Mutating a minibinder against a helix-turn-helix protein

The target was a helix-turn-helix protein, or possibly one domain of it: MSHHLTNCTWDLSDVPSELSGLGLLVLLRLAHLSVQSTGECTVSVPELAVKCRISDSGVRRQIRVLEAMGLVTQFRDGRRTLFRVNVAARDEQQ

The starting design was a 64-residue minibinder: SPLMLKFMARLLPRAMEALDELAAQGKLEGLSEDEFDRVVTEIIEKGMKEVGEEMAKEYLEENQ

The two are predicted to dock like this:
Amino acid sequence: MSHHLTNCTWDLSDVPSELSGLGLLVLLRLAHLSVQSTGECTVSVPELAVKCRISDSGVRRQIRVLEAMGLVTQFRDGRRTLFRVNVAARDEQQ
Amino acid sequence: SPLMLKFMARLLPRAMEALDELAAQGKLEGLSEDEFDRVVTEIIEKGMKEVGEEMAKEYLEENQ
């Protein structure tokens, strides 16, 4: 029981050591805006930039980092660009 | 990972509340993105510890 609690907090706290505060903030915003069942959202880069208090280029840079880590996937649905937060889907593999 | 999603959903409001407080104090004015990143990092590291402890306590209470 106490070992399980220790592992829970440790696992969650390990993510930030490889991801900057801005990267994690972008990820949190995407997760907040996402449809719960799919992890998908349609937020634009400019809107995300406003919500995170950074530039459009800053958002694009953080999305590249998140994609490289496998935490976010960018794809198109017709003419729209979508983001998928992969946290739930990736954990099923491990 | 429902636990990870719950963790993230709790963390965002804490981080935004802390940032809003700094903005009200004028402390976010003029920061470069690198300086802002450091502020956000400190806020998020603190919030992650607090949220993790809260969720661990809740897990124990739910599982007796």

All structures were computed rather than measured, and every statement about binding is a prediction drawn from a modeled interface.

Round 1 made D37V/V40Q/L60V in the binder, which was predicted to diminish binding sharply against the reference (the best design so far, here the start). D37 had hydrogen-bonded to target S20 and the L22 backbone, V40 had rested on target G21, L22 and L25, and L60 on target L5. The variant had no reliable pose. Valine cannot make aspartate's side-chain hydrogen bonds, and glutamine put a polar group against leucines, so either may have contributed.

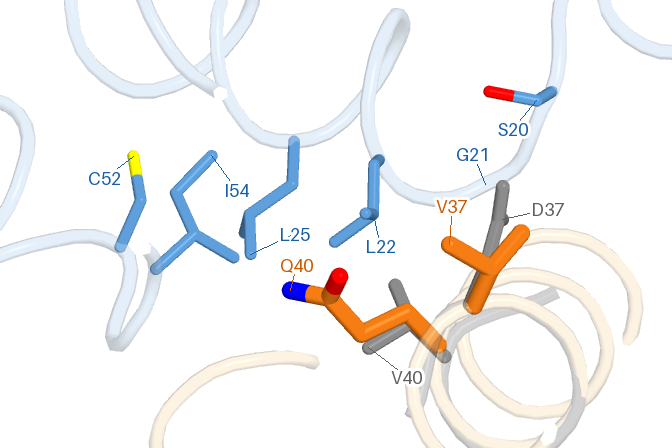
D37V and V40Q laid onto the reference pose near target S20, G21, L22 and L25, with old side chains gray, new ones orange and target residues blue. These views use one predicted model apiece and draw its polar contacts as dashes; the text follows the consensus of the predictions, so the two can differ.

In round 2, F7K/E33Y/I44R was computed to be highly unfavorable. E33 had formed a salt bridge with target R61 and hydrogen bonds with S55, while F7 lay against target L12 and I44 against G21 and L24. No dependable complex emerged. The mutations removed a charge pair and placed charges at nonpolar contacts, both plausible costs.

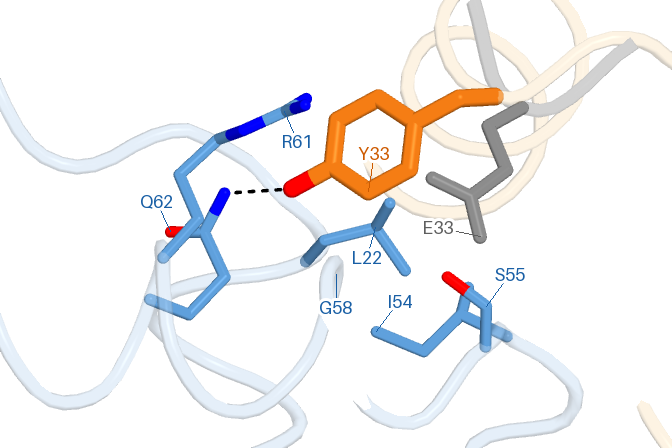
E33Y with target I54, S55 and R61.

Round 3, S1I/M4F/I44Y, was far inferior by the score. S1 had only grazed target A88, but M4 had contacted target L12 and V87. Rigid aromatic rings at 4 and 44 may have fitted poorly where aliphatic chains had sat, though the pose was too uncertain to tell.

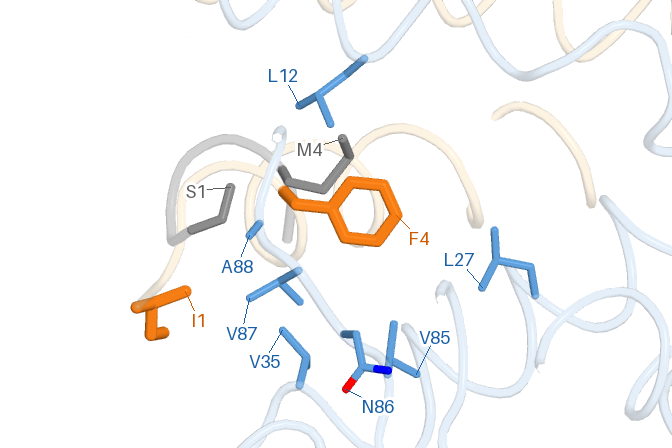
M4F and S1I with target L12, V87 and A88.

L3E/A23P/Y59F, in round 4, was predicted to bind much more weakly and could not be placed reliably. L3 had no lasting target contact, and A23 and Y59 only brushed target R53 and L5, respectively, so the contacts explained little. Proline lacks the backbone NH that a helix needs, and may have disrupted the binder's first helix.

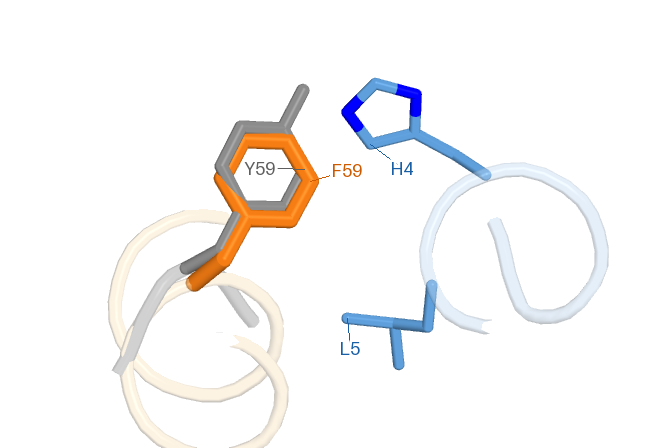
Y59F laid onto the reference pose beside target H4 and L5.

Round 5 tested L28K/I44R/Y59F, and predicted binding fell steeply. Binder L28, in the loop, had been only marginally near target R53, and lysine there might have been repelled. Arginine again replaced I44 at the nonpolar contact with target G21 and L24. Without a trustworthy pose, neither explanation could be checked.

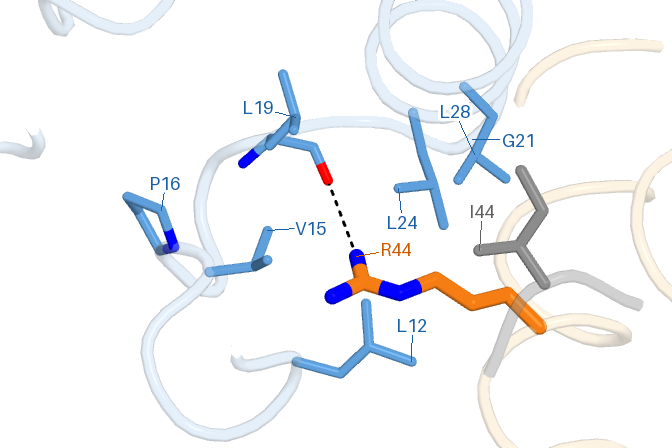
I44R with target G21, L24 and L28.

The round 6 pair, F7Y/M8Q, was computed to be unfavorable. Y7 kept only a trace of the contact F7 had made with target L12. M8 had lain on target L27 and L28, whereas Q8 lay against A31 and H32. Reduced nonpolar burial was a possible cause, but the two mutations were not separated.

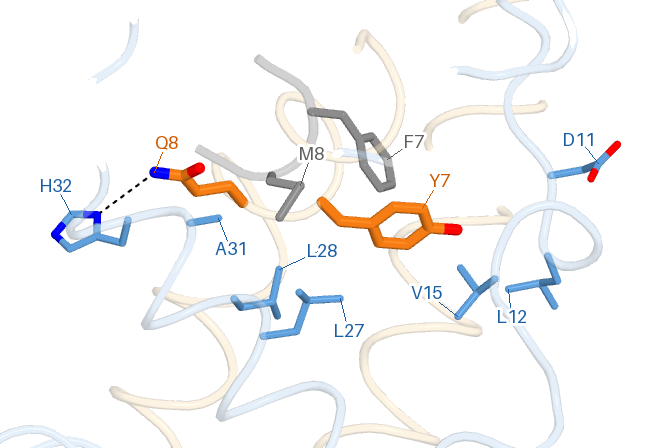
M8Q and F7Y with target L12, L27, L28, A31 and H32.

For round 7, S1M/E33Y/T41Q was predicted to diminish binding greatly. The variant, which had no settled pose, again gave up the E33 charge opposite target R61. It also replaced T41, whose hydroxyl had hydrogen-bonded to the backbone of target G21, with a longer side chain that may not have suited so close a partner.

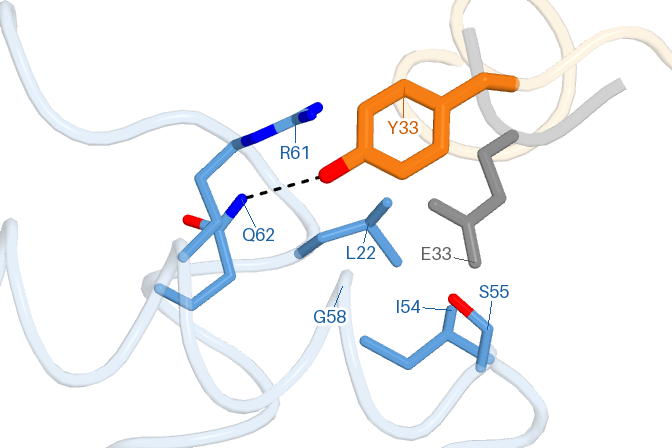
E33Y beside target S55, G58 and R61.

Round 8 combined M8Q/M48I/L60A and proved far inferior by the score. M8 had covered target L27 and L28, M48 had skimmed target L12 and L24, and L60 had met target L5. Several nonpolar contacts were altered together, and with no credible pose the loss could not be assigned to any one.

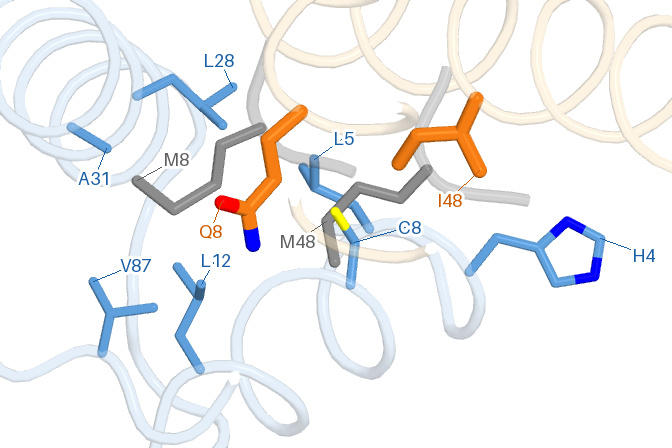
M8Q and M48I with target L12, L28 and A31.

In round 9, E33K/D37S was predicted to bind far more weakly. Lysine put a positive charge where E33 had paired with target R61, and serine was probably too short to reproduce the D37 bonds to target S20 and L22. The complex was not dependably modeled, consistent with these acids helping to hold the second helix on the target.

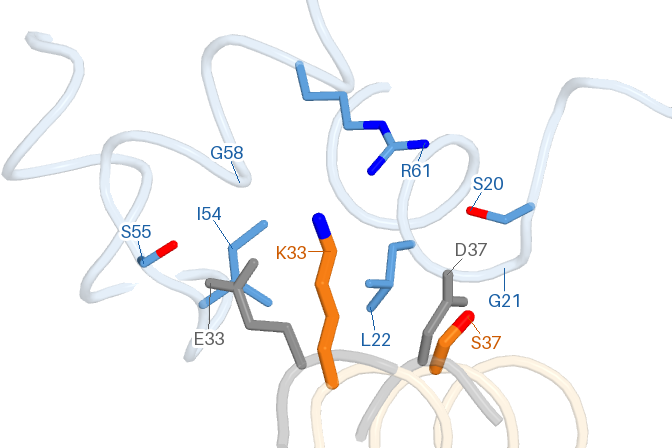
E33K and D37S with target S20, L22, S55 and R61.

L3I/E33D/M48L followed in round 10 and was computed to be strongly unfavorable, again without a reliable pose. L3 and M48 had made little or no target contact. Aspartate kept the charge of E33 but was one carbon shorter, so reach toward target R61 may have mattered, although the other mutations could also have been responsible.

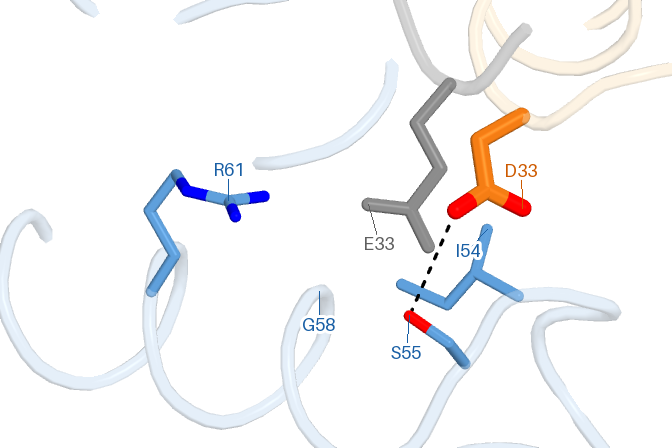
E33D with target I54, S55 and R61.

Round 11 introduced L3M/M16T/L60A, which was predicted to boost binding. M16 had loosely bordered target L25, R29, K51 and R53, whereas T16 hydrogen-bonded to R29. A small hydroxyl-bearing residue plausibly suited this basic patch better than methionine. Position 3 stayed clear of the target, and A60 gave up the contact with target L5, which was evidently dispensable here. All three mutations were carried into the new reference.

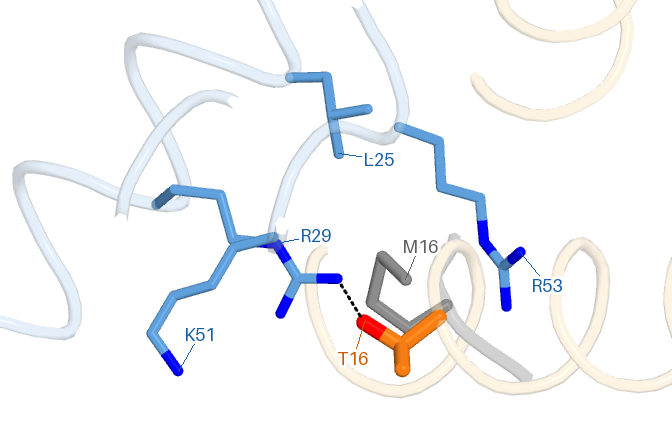
M16T with target L25, R29, K51 and R53.

Against that reference, round 12's F7I/M8L/L19W was markedly inferior by the score, with no secure pose. F7 by now had no stable target contact, M8 lay on target L27, L28 and V87, and L19 only grazed target L25. Branching at 7 and 8 or tryptophan's bulk at 19 may have disturbed the fit of the first helix.

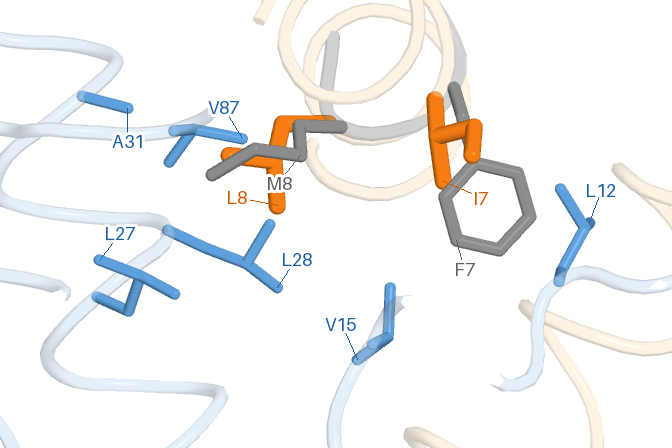
M8L and F7I laid onto the reference pose near target L27, L28 and V87.

Round 13 made L12I/D20Y/I44L, and binding was predicted to be much weaker. Binder L12 had nestled against target L28, R29 and H32, D20 had formed a salt bridge with target R53, and I44 had touched target L24. Tyrosine removed the charge needed for that bridge, but the uncertain pose left open whether the two isomer swaps also hurt.

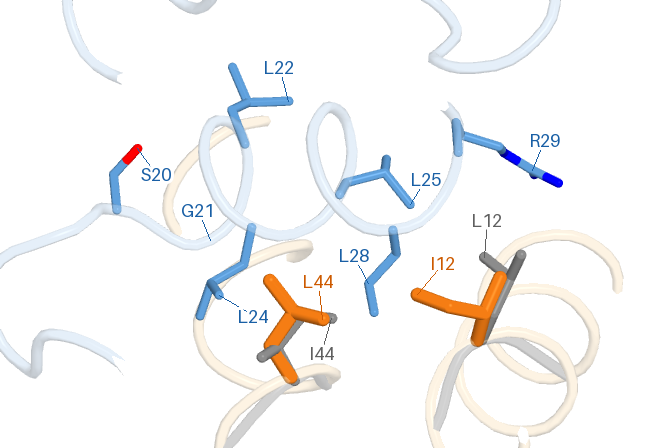
L12I and I44L laid onto the reference pose near target L24, L28 and R29.

In round 14, T16W/A56Y was computed to be very unfavorable and yielded no dependable complex. Tryptophan replaced the hydroxyl that had bonded to target R29 with a large ring, which may have crowded the site. A56 had no persistent target contact in the reference, so the effect of tyrosine there was unclear.

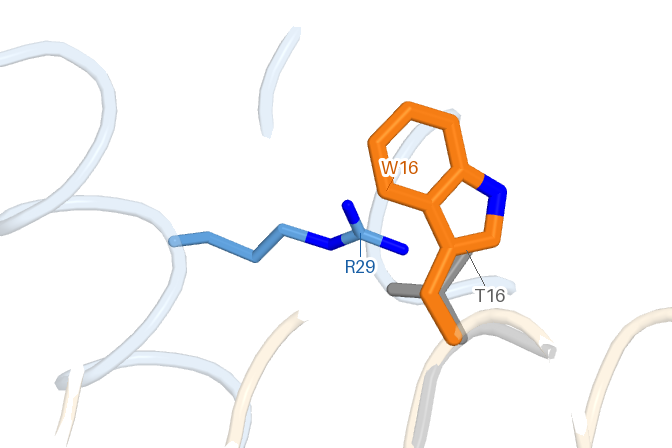
T16W laid onto the reference pose beside target R29.

M8W/L28W/T41N, in round 15, was predicted to diminish binding severely. Tryptophan may have been too large for the M8 site on target L27, L28 and V87, and asparagine may have failed to reproduce the T41 bond to the target G21 backbone. Binder L28 had been peripheral. No reliable pose was available to distinguish these effects.

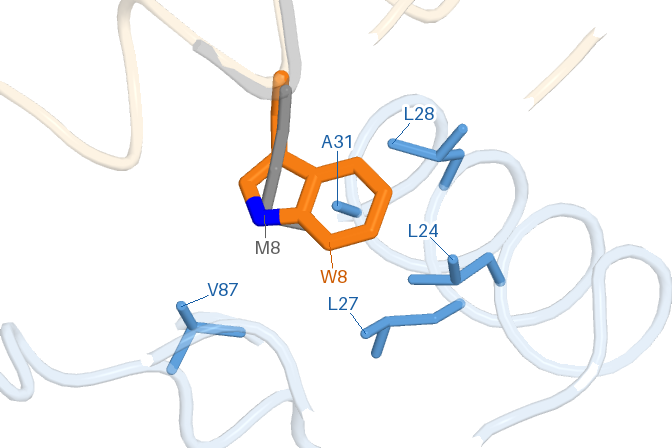
M8W laid onto the reference pose near target L27, L28 and V87.

Round 16 paired M8Q/F36Y, and the variant was superior by the score. Y36 preserved the contacts of F36 with target L22, R53 and I54, and its hydroxyl added a hydrogen bond to the target C52 backbone. The pose shifted, E33 lost its bonds to target S55, and Q8 only brushed target L28, A31 and H32. Since M8Q had appeared in two inferior variants, F36Y was the likelier source of the gain, though it was not tested alone. Both mutations joined the reference.

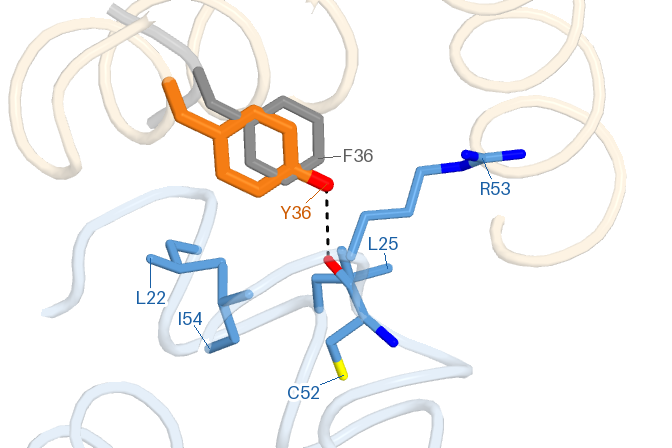
F36Y with target L22, C52, R53 and I54.

In round 17, L5R/I44M/E45K was predicted to bind more tightly and became the reference. Binder position 5 still only skimmed target Q36, and position 45 stayed off the target. The pose moved again, and where I44 had by then been only loosely near target G21 and L24, M44 settled against G21, L24, L25 and L28. Its flexible, unbranched chain probably filled this nonpolar patch better, although the added positive charge elsewhere could also have contributed.

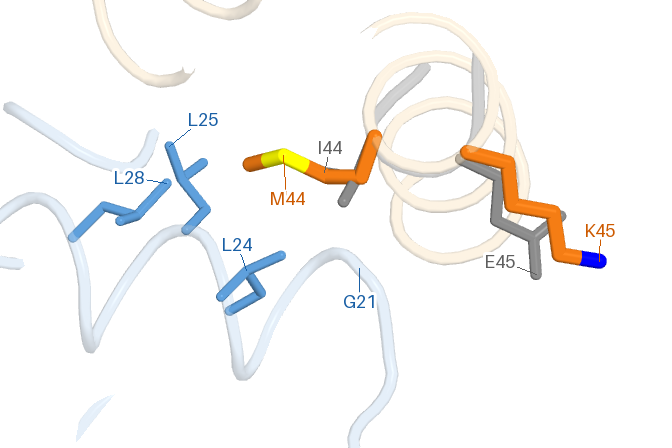
I44M and E45K with target G21, L24, L25 and L28.

Round 18 tried T16S/T41I, which was inferior by the score and was not kept. S16 retained the hydrogen bond to target R29. I41 still touched target G21 but could not bond to its backbone as T41 had, and M44 lost its own contact with G21. These changes pointed to T41I as the more probable cost.

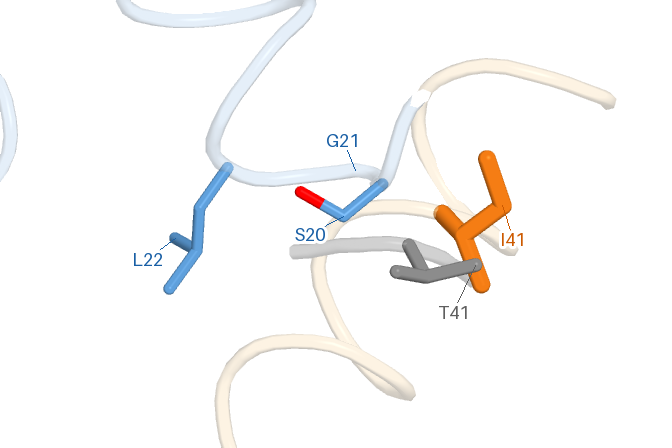
T41I with target S20, G21 and L22.

The best design was the round 17 reference, carrying L3M/L5R/M8Q/M16T/F36Y/I44M/E45K/L60A. It had a confidently modeled interface and was predicted to bind far more tightly than the start: SPMMRKFQARLLPRATEALDELAAQGKLEGLSEDEYDRVVTEIMKKGMKEVGEEMAKEYAEENQ

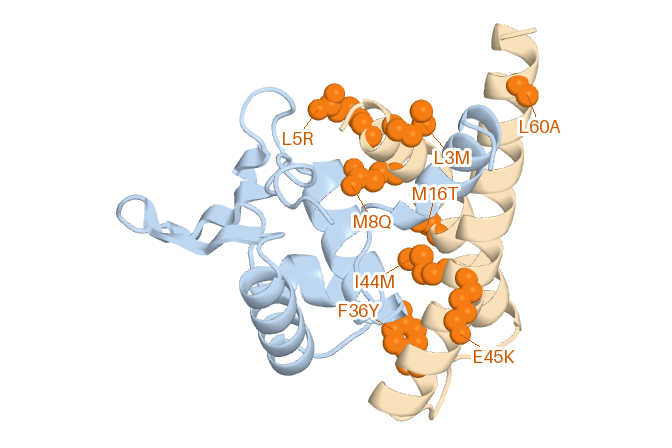
The final complex, with the target pale blue, the binder pale orange and side chains that differ from the start shown as orange spheres.

Overall, the predictions favored nonpolar side chains over the target's leucine-rich surface: binder L11 and L12 on target L28, V40 on G21 and L25, and a flexible methionine at 44 spanning G21, L24, L25 and L28. Binder position 36 suited tyrosine, with its ring against target L22, R53 and I54 and its hydroxyl at the C52 backbone. Binder M4 and Q8 added contacts with target D14 and L28, respectively.

Around that core, the predictions favored acids at binder 20 and 33, facing target R53 and R61, and a small hydroxyl-bearing residue at 16 for target R29. They also favored aspartate at 37 for target S20 and the L22 backbone, and threonine at 41 for the G21 backbone. They argued against replacing those acids or T41, against arginine or tyrosine at 44, tryptophan at 8 or 16, and proline within the first helix. Because every round changed several residues together, these preferences remained inferences about individual positions.